The target is the polymerase beta nucleotidyltransferase domain-containing protein from Bacillaceae.

Target sequence: MDTKEVEKLVEQYAEQVIQEFPAELIVLFGSYAKGSAHKHSDIDVAVVVKHIEGDYLQSITRLFRIGEDVHVLIEPVLVGKDEYRGGFLEEIIKTGKVIYRRDRASA

The starting binder is a nanobody; both chains are numbered sequentially from their first residue.

Starting binder sequence: DVQLVESGGGVVQPGGSLRLSCVASGYGVIIVYVGWYRQAPGKEREKVAHILYDGNTYYADSAKGRFTISRDESKNTVYLQMNSLRPEDTAAYYCRALIYGTNGFYWGQGTLVTVSS

A model of the two together, with the target as the first chain:
Amino acid sequence: MDTKEVEKLVEQYAEQVIQEFPAELIVLFGSYAKGSAHKHSDIDVAVVVKHIEGDYLQSITRLFRIGEDVHVLIEPVLVGKDEYRGGFLEEIIKTGKVIYRRDRASA
Amino acid sequence: DVQLVESGGGVVQPGGSLRLSCVASGYGVIIVYVGWYRQAPGKEREKVAHILYDGNTYYADSAKGRFTISRDESKNTVYLQMNSLRPEDTAAYYCRALIYGTNGFYWGQGTLVTVSS
């Protein structure tokens, strides 16, 4: 798959994810965002929320199950801004491609 | 720090079996996801199978009916049982995991599987 096809898959993924999760950002990162991907590369997607509500393990598992319905190579990570520690979120925003961003008027 | 270690690779004849193990080391490790991948010489790495925290599994078409992914939560270990092996299954096999409480995915160093007569 080329980068444009992957971006469309992540857009489809984001459309499904926002129906179930209060995502503030959905970011394509990793090899596809950096232009180093090959056709079997994983599609790394960060789903960013303000706060991780409920059980993290159930939530991340559901994000993987949604990914399987779109494309099996989609590999999500779930990031809560309130729970977040370290530099990972800043790095993926810096190097990744934002596919979905919540409208600030609704925040 | 989390480390993933694969084992169980080796040389087998066509039709043989191997069981690969992926062990996640570290204190308090909870495995959210494990995927098994393989890379044959001169080819791109491809996903073979995965298992989710809830036990849901996926198999690539090349693996269906021959490979079984499973886990033992008490040992933080995920297995890939490979049966009816063929020469085209010859590859380095890698596990890739998402670990609860970490910021992303980890790769193991790989274990070599050679299927030849």

Every structure and binding outcome below is a computer prediction, estimated from modelled interfaces; none has been measured.

### Step 1: Positions 33, 54, 58 and 103

Four mutations are made together in the starting design, which is the first running best: tyrosine 33 to tryptophan (CDR1), aspartate 54 to threonine and tyrosine 58 to tryptophan (both CDR2), and asparagine 103 to glutamine (CDR3). In the binder, Tyr33 packs on target Phe64 and Glu75 and hydrogen-bonds to Glu75. Asp54 packs on Thr61 and forms a salt bridge with Arg65, Tyr58 packs on Val72, and Asn103 packs on Phe88.

The set is predicted to impair binding, so the running best stays as it is. All four new side chains keep their packing, but the hydrogen bond to Glu75 and the salt bridge to Arg65 are gone. Losing these polar links is a plausible reason, though the set cannot say which mutation matters most.

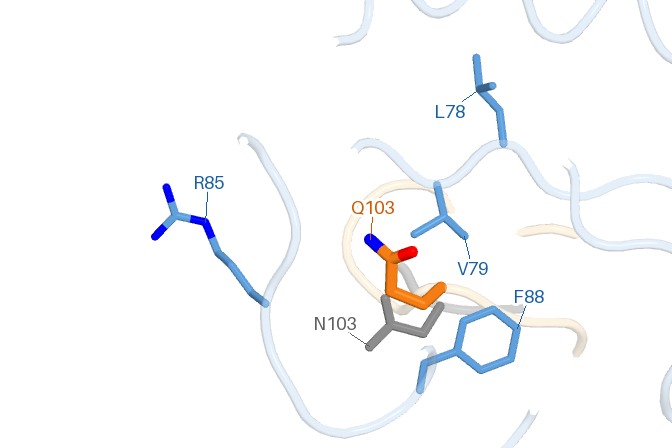
Asparagine 103 to glutamine, old side chain gray and new one orange, with target Leu78, Val79, Arg85 and Phe88 in blue. Only one of the repeated predictions is pictured each time, with dashes for its possible hydrogen bonds; the text goes by what most predictions agree on, which may be fewer bonds.

### Step 2: Positions 54, 96, 98 and 105

The mutations are aspartate 54 to glutamate in CDR2, and arginine 96 to isoleucine, leucine 98 to histidine and phenylalanine 105 to tyrosine in CDR3. Asp54 pairs with target Arg65. Arg96 forms salt bridges with Asp42, Asp44 and Glu75. Leu98 packs on Ile60 and Phe64, and Phe105 on Phe64, Glu75 and Val77.

The variant is a far poorer predicted binder than the running best, which is kept. The model finds no dependable placement for it, so no new contacts can be read. Replacing Arg96 removes the positive charge facing three acidic target residues, and that probably contributes, but the mutations are not separated.

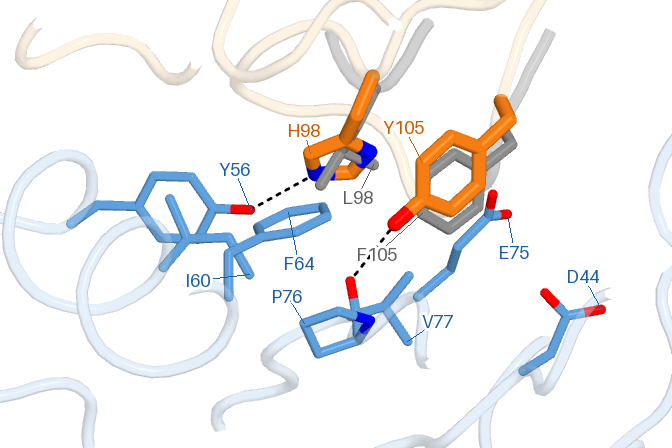
Phenylalanine 105 to tyrosine and leucine 98 to histidine, with target Asp44, Tyr56, Ile60, Phe64, Glu75, Pro76 and Val77.

### Step 3: Positions 30, 52, 54 and 104

Here isoleucine 30 becomes leucine (CDR1), leucine 52 becomes phenylalanine and aspartate 54 becomes glycine (CDR2), and glycine 104 becomes tryptophan (CDR3). Ile30 packs on target Leu57, and Leu52 on Thr61, Phe64 and Arg65. Asp54 holds Arg65 through a salt bridge, while Gly104 has no lasting contact.

The modelled interface deteriorates badly, and the running best is unchanged. Leu30 still covers Leu57, and Trp104 reaches Val77 and Phe88. Phe52, however, touches Phe64 and Glu68 instead of its old partners, and Gly54 only grazes Arg65. Glycine has no side chain to carry the lost charge, which may be part of the cost.

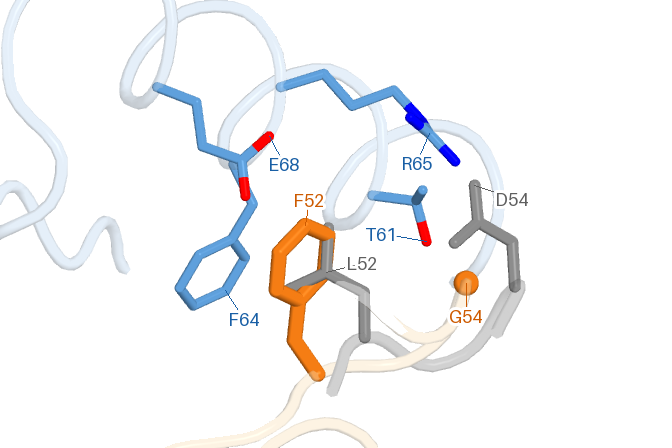
Leucine 52 to phenylalanine and aspartate 54 to glycine, with target Thr61, Phe64, Arg65 and Glu68.

### Step 4: Position 100

A single CDR3 mutation changes tyrosine 100 to arginine. Tyr100 packs on target Tyr56 and Leu57.

Predicted affinity is about the same, and the running best is retained. Arg100 packs on the same two residues. Arginine's long side chain has a greasy stretch, which may be enough to stand in for the ring.

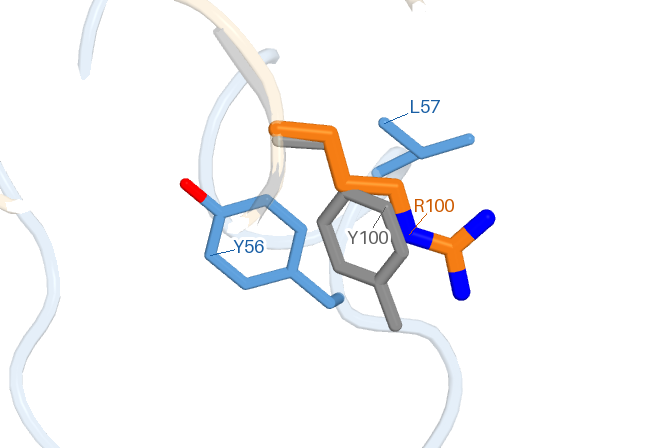
Tyrosine 100 to arginine, with target Tyr56 and Leu57.

### Step 5: Position 50

Histidine 50, in CDR2, is changed to tyrosine. His50 packs on target Glu68 and hydrogen-bonds to it.

The mutation is expected to reduce affinity, so histidine remains in the running best. Tyr50 keeps the hydrogen bond but packs on Val72 rather than Glu68, and neighbouring Leu52 loses its packing on Arg65. The larger tyrosine may fit less comfortably here.

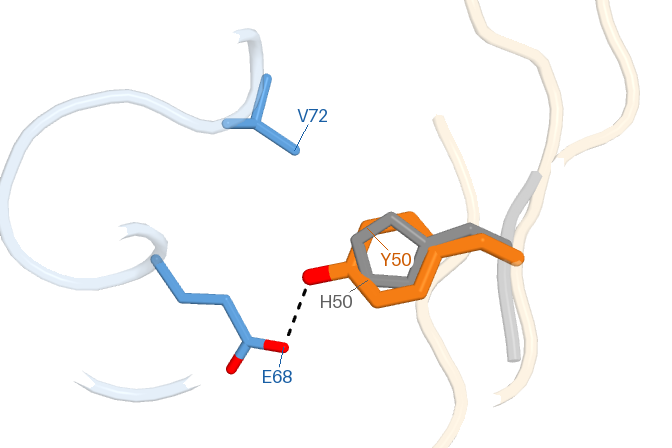
Histidine 50 to tyrosine, with target Glu68 and Val72.

### Step 6: Positions 53, 58, 100 and 104

Tyrosine 53 to isoleucine and tyrosine 58 to phenylalanine fall in CDR2; tyrosine 100 to leucine and glycine 104 to arginine fall in CDR3. Tyr53 packs on target Leu57, Tyr58 on Val72, and Tyr100 on Tyr56 and Leu57. Gly104 has no steady partner.

By the model, the combination is less likely to bind, and the running best stands. The three replaced tyrosines leave their packing partners unchanged, and Arg104 finds none. The visible losses lie elsewhere: Ile30 leaves Leu57, Leu52 leaves Arg65, and Asn56 drops its hydrogen bond to Glu68. The contacts do not show which mutation causes this.

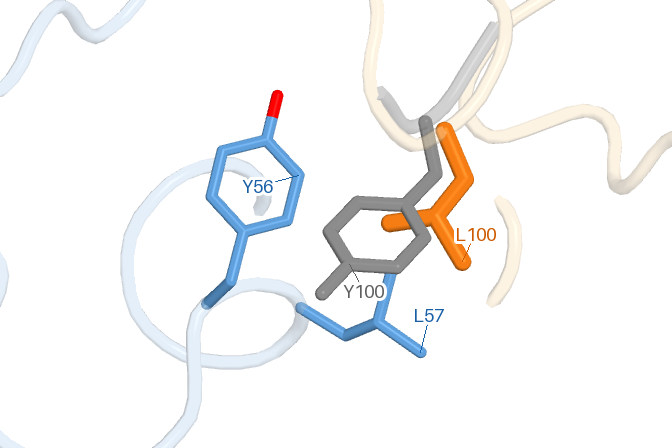
Tyrosine 100 to leucine, with target Tyr56 and Leu57.

### Step 7: Positions 32, 56, 58 and 100

The mutations are valine 32 to tryptophan (CDR1), asparagine 56 to tyrosine and tyrosine 58 to leucine (CDR2), and tyrosine 100 to leucine (CDR3). Val32 packs on target Ile60. Asn56 packs on Arg65 and hydrogen-bonds to Glu68, Tyr58 packs on Val72, and Tyr100 covers Tyr56 and Leu57.

This is a much poorer predicted binder, and nothing is carried forward. The model gives no reliable arrangement to inspect. Tryptophan is far larger than valine, so crowding at position 32 is one possible reason, but it is not tested alone.

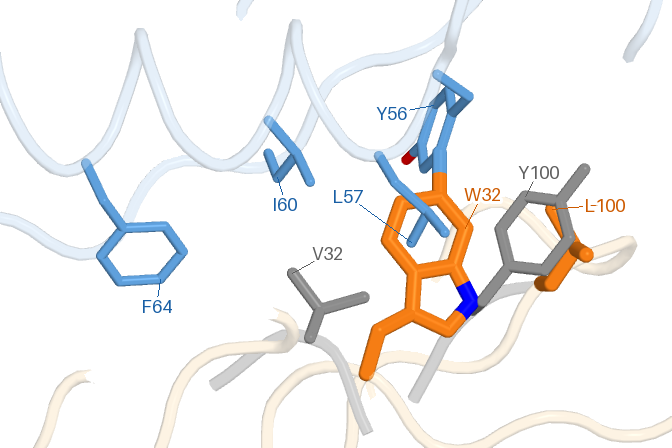
Valine 32 to tryptophan and tyrosine 100 to leucine, with target Tyr56, Leu57, Ile60 and Phe64.

### Step 8: Position 58

Tyrosine 58 to tryptophan, one of the mutations in step 1, is now made alone. Tyr58, in CDR2, packs on target Val72.

It is predicted to improve binding, and Trp58 enters the running best. Trp58 still packs on Val72, while binder Lys47 loses its salt bridge with Glu75. Tryptophan's larger aromatic surface may cover the greasy valine better, outweighing that loss.

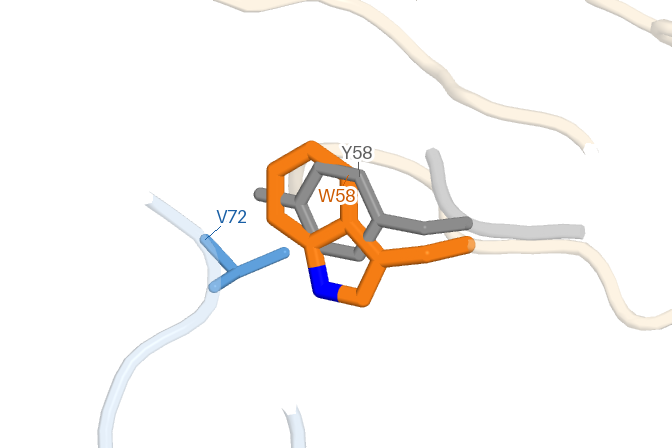
Tyrosine 58 to tryptophan, with target Val72.

### Step 9: Positions 32, 101, 103 and 105

Valine 32 becomes alanine in CDR1; in CDR3, glycine 101 becomes methionine, asparagine 103 valine, and phenylalanine 105 tyrosine. In the running best, Val32 packs on target Ile60 and Gly101 has no steady contact. Asn103 packs on Tyr84 and Phe88 and hydrogen-bonds to Tyr84; Phe105 packs on Phe64 and Glu75.

The modelled interface improves, and all four mutations are carried forward. Met101 packs on Ile52 and Tyr56. Val103 keeps its packing without the hydrogen bond. Tyr105 packs on Phe64, Glu75, Pro76 and Val77 and hydrogen-bonds to the backbone of Pro76. Ala32 only skims Leu57 and Ile60. The added greasy and polar contacts in CDR3 plausibly outweigh the losses, but credit belongs to the group.

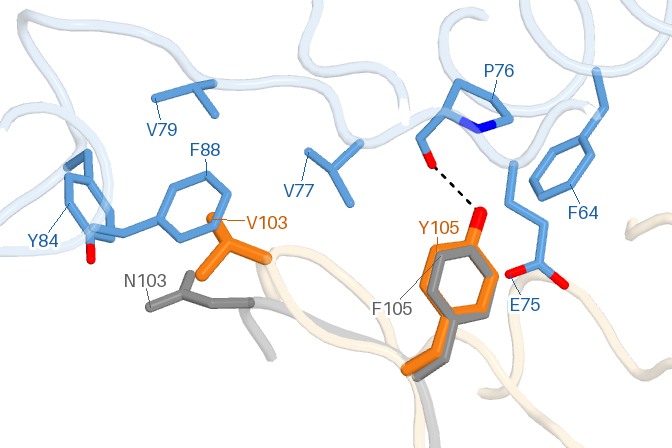
Phenylalanine 105 to tyrosine and asparagine 103 to valine, with target Phe64, Glu75, Pro76, Val77, Val79, Tyr84 and Phe88.

### Step 10: Positions 102 and 104

Two CDR3 mutations are paired: threonine 102 to serine and glycine 104 to valine. Thr102 merely brushes target Tyr56, and Gly104 has no steady contact.

The pair is a better predicted binder, and both mutations join the running best. Ser102 lies lightly against Tyr56 and Val77, and Val104 still has no steady partner. Nearby, the backbone of Met101 gains a hydrogen bond to Tyr56. An indirect effect on the loop is possible, but the direct contacts do not explain the gain.

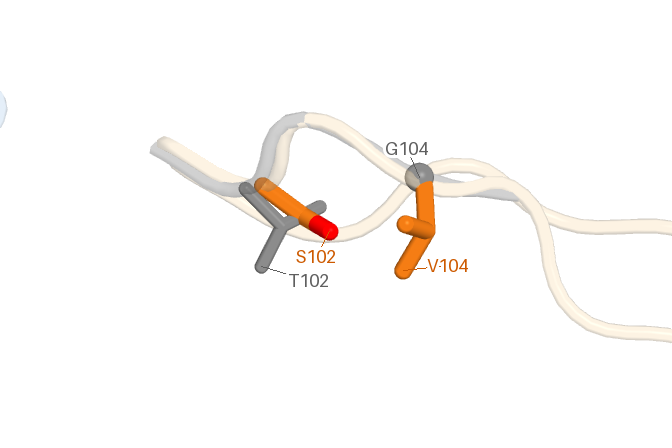
Threonine 102 to serine and glycine 104 to valine, with no target residue close enough to be drawn.

### Step 11: Position 56

Asparagine 56, in CDR2, is changed to histidine. Asn56 packs on target Arg65 and hydrogen-bonds to Glu68.

Predicted binding is essentially unchanged, so asparagine stays. His56 makes the same two interactions, as a polar side chain can, which fits the flat result.

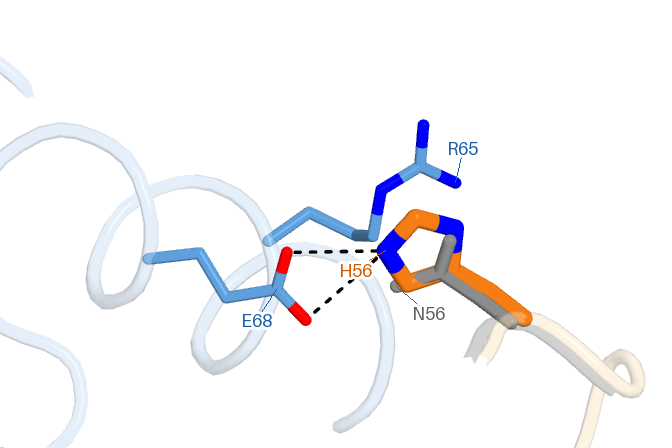
Asparagine 56 to histidine, with target Arg65 and Glu68.

### Step 12: Positions 50, 52, 100 and 105

Histidine 50 to tyrosine and leucine 52 to proline are made in CDR2, with tyrosine 100 to asparagine and tyrosine 105 to glutamine in CDR3. His50 engages target Glu68; Leu52 packs on Thr61, Phe64 and Arg65; Tyr100 packs on Tyr56 and Leu57. Tyr105 packs on Phe64, Glu75, Pro76 and Val77 and bonds to the backbone of Pro76.

Predicted affinity falls sharply, and the running best is kept. Tyr50 and Asn100 preserve their contacts, but Pro52 has no steady one and Gln105 just grazes Glu75 and Val77. Losing greasy and aromatic packing at 52 and 105 is the likeliest reason, with the shares unresolved.

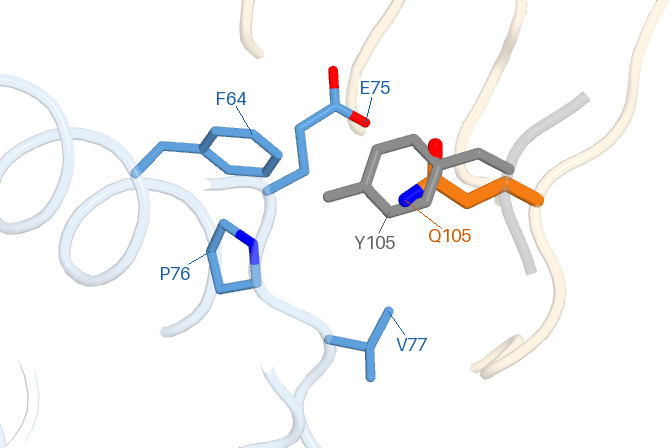
Tyrosine 105 to glutamine, with target Phe64, Glu75, Pro76 and Val77.

### Step 13: Position 56

Asparagine 56 is now changed to glycine, removing the side chain that meets target Arg65 and Glu68.

The predicted outcome is about the same, and asparagine is retained. Gly56 barely reaches Arg65 and has no bond to Glu68. The lost contacts therefore seem to contribute little to the prediction.

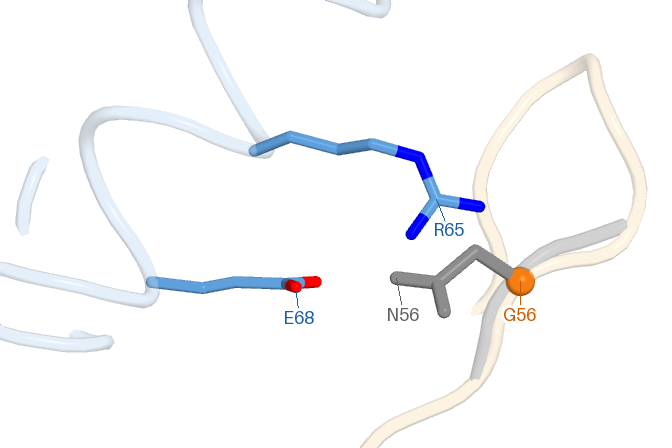
Asparagine 56 to glycine, with target Arg65 and Glu68.

### Step 14: Positions 56, 58, 98 and 99

The mutations are asparagine 56 to aspartate and tryptophan 58 to glycine in CDR2, and leucine 98 to glycine and isoleucine 99 to leucine in CDR3. Asn56 meets target Arg65 and Glu68, Trp58 packs on Val72, Leu98 packs on Ile60 and Phe64, and Ile99 lightly touches Tyr56.

The variant is far less likely to bind, by the model, and the running best remains. Asp56 gains a salt bridge with Arg65 but sits near the like-charged Glu68. Gly58 and Gly98 have no steady contacts, and Leu99 still only brushes Tyr56. Two lost greasy side chains probably weigh heavily, though the set does not divide the blame.

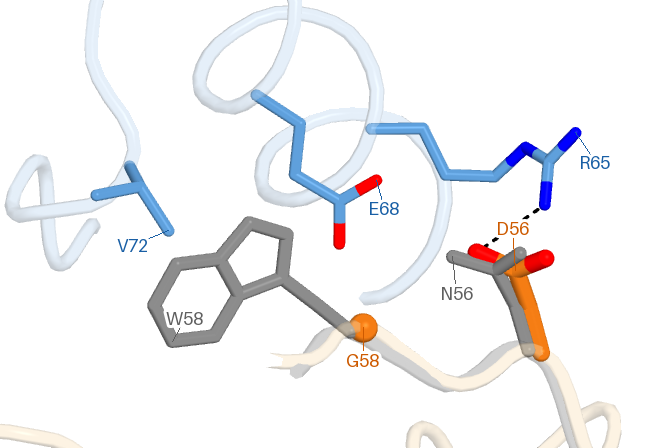
Asparagine 56 to aspartate and tryptophan 58 to glycine, with target Arg65, Glu68 and Val72.

### Step 15: Positions 30, 33, 53 and 105

Isoleucine 30 to methionine and tyrosine 33 to aspartate are in CDR1, tyrosine 53 to arginine in CDR2, and tyrosine 105 to glutamine in CDR3. Ile30 and Tyr53 pack on target Leu57, and Tyr33 on Phe64. Tyr105 packs on Phe64, Glu75, Pro76 and Val77, with its bond to the Pro76 backbone.

The set is expected to reduce affinity greatly, and the running best is unchanged. No trustworthy placement emerges, so new contacts are unknown. A charged Asp33 in place of an aromatic ring facing Phe64 is a plausible problem, but only one of four changes.

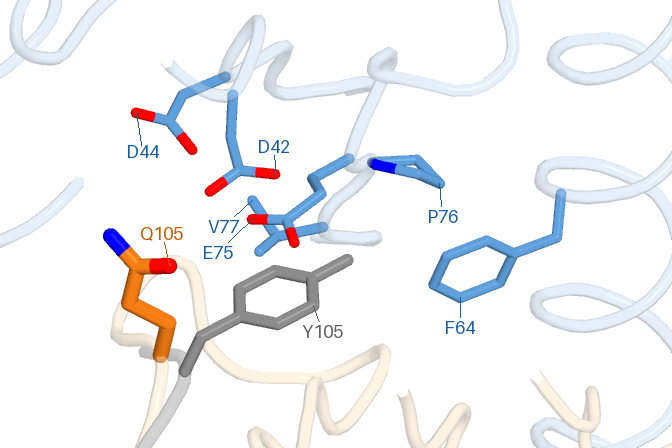
Tyrosine 105 to glutamine, laid onto the earlier design's pose, with target Asp42, Asp44, Phe64, Glu75, Pro76 and Val77.

### Step 16: Positions 58, 101, 103 and 105

Tryptophan 58 becomes tyrosine in CDR2; in CDR3, methionine 101 becomes glycine, valine 103 glutamine, and tyrosine 105 phenylalanine. Trp58 packs on target Val72, Met101 on Ile52 and Tyr56, and Val103 on Tyr84 and Phe88. Tyr105 packs on four residues and bonds to the Pro76 backbone.

Binding is predicted to weaken, and the running best holds. Tyr58 still covers Val72, but Gly101 only grazes Tyr56, Gln103 keeps Phe88 alone, and Phe105 loses Pro76. The reduced greasy packing in CDR3 may explain the decline, although Tyr33 regains a hydrogen bond to Glu75.

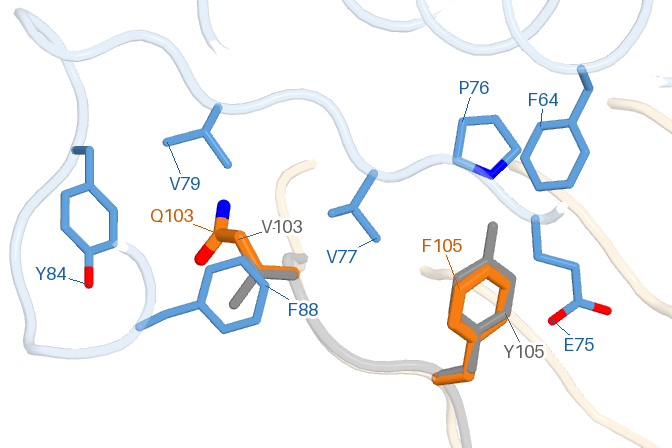
Tyrosine 105 to phenylalanine and valine 103 to glutamine, with target Phe64, Glu75, Pro76, Val77, Val79, Tyr84 and Phe88.

### Step 17: Positions 50 and 105

Histidine 50 to tryptophan (CDR2) is paired with tyrosine 105 to aspartate (CDR3). His50 packs on and hydrogen-bonds to target Glu68; Tyr105 packs on Phe64, Glu75, Pro76 and Val77 and bonds to the Pro76 backbone.

The modelled interface deteriorates greatly, and neither mutation is kept. Trp50 packs on Glu68 and Val72 without the hydrogen bond. Asp105 loses the packing and places its negative charge near Glu75. That repulsion is a likely contributor, and new Tyr33 and Lys47 contacts with the target do not make up for the losses.

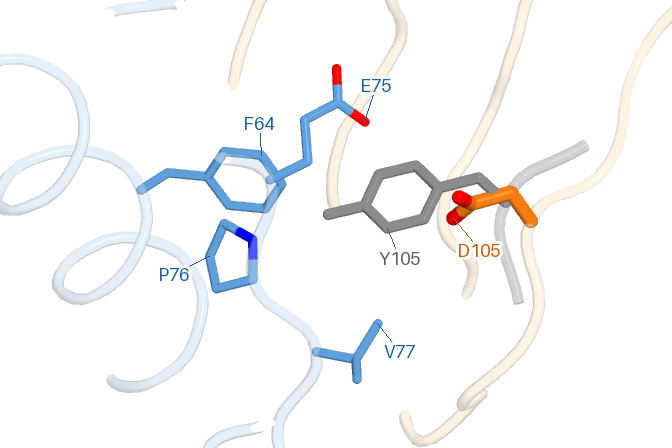
Tyrosine 105 to aspartate, with target Phe64, Glu75, Pro76 and Val77.

### Step 18: Positions 33, 96, 100 and 105

Tyrosine 33 to histidine is made in CDR1, with arginine 96 to asparagine, tyrosine 100 to isoleucine and tyrosine 105 to asparagine in CDR3. Tyr33 packs on target Phe64. Arg96 forms salt bridges with Asp42 and Glu75, Tyr100 packs on Tyr56 and Leu57, and Tyr105 has the contacts described in step 17.

This is a far poorer predicted binder, and the running best stays in place. His33 and Ile100 keep their packing, but Asn96 and Asn105 barely meet Glu75. Losing a positive charge at 96 and an aromatic ring at 105 probably accounts for much of the drop, without showing how much each contributes.

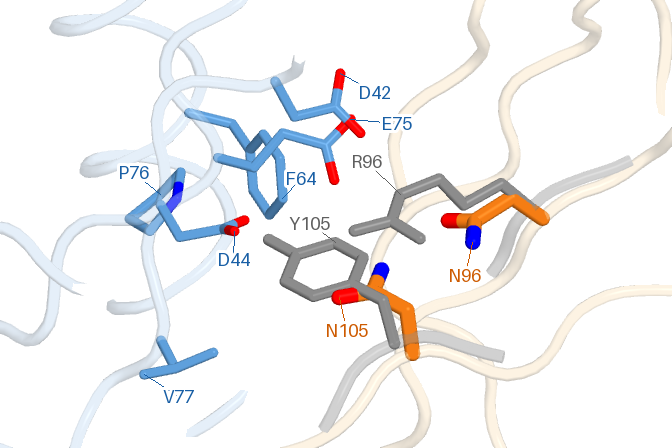
Tyrosine 105 to asparagine and arginine 96 to asparagine, with target Asp42, Asp44, Phe64, Glu75, Pro76 and Val77.

### The final design

The overall best is the running best from step 10, predicted to bind far better than the starting design. It carries valine 32 to alanine, tyrosine 58 to tryptophan, glycine 101 to methionine, threonine 102 to serine, asparagine 103 to valine, glycine 104 to valine and phenylalanine 105 to tyrosine.

Final binder sequence: DVQLVESGGGVVQPGGSLRLSCVASGYGVIIAYVGWYRQAPGKEREKVAHILYDGNTWYADSAKGRFTISRDESKNTVYLQMNSLRPEDTAAYYCRALIYMSVVYYWGQGTLVTVSS

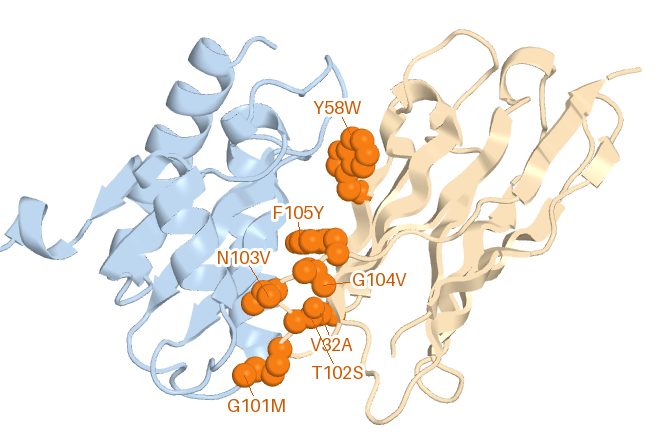
The whole final complex, target pale blue and binder pale orange, with the side chains that differ from the start as orange spheres.

### What this target wants from a binder

The predictions favor a greasy, partly aromatic binder surface with a few well-placed charges. The clearest single lesson is at position 58, where tryptophan over target Val72 beats tyrosine. Position 50 favors histidine beside Glu68; tyrosine alone is worse.

In CDR3, tyrosine at 105 suits the patch of Phe64, Glu75, Pro76 and Val77. Glutamine, asparagine and aspartate there all appear in sets that fare far worse, though never alone. Methionine at 101 and valine at 103 belong to a favorable group, as do the changes at 102 and 104, whose benefit the contacts leave unexplained.

Arginine at 96 faces acidic Asp42 and Glu75, and aspartate at 54 pairs with Arg65. Leucines at 52 and 98 fill greasy contacts around Phe64. Every set that replaces any of these four does worse, so keeping them is prudent, even though no mutation there is isolated.

Some positions are forgiving. Asparagine 56 can become histidine or glycine with little predicted change, and tyrosine 100 tolerated arginine in the starting design. What the predictions advise against is removing greasy side chains from the centre of the interface, giving up the charges that match Arg65 and the acidic residues, or placing a negative charge near Glu75.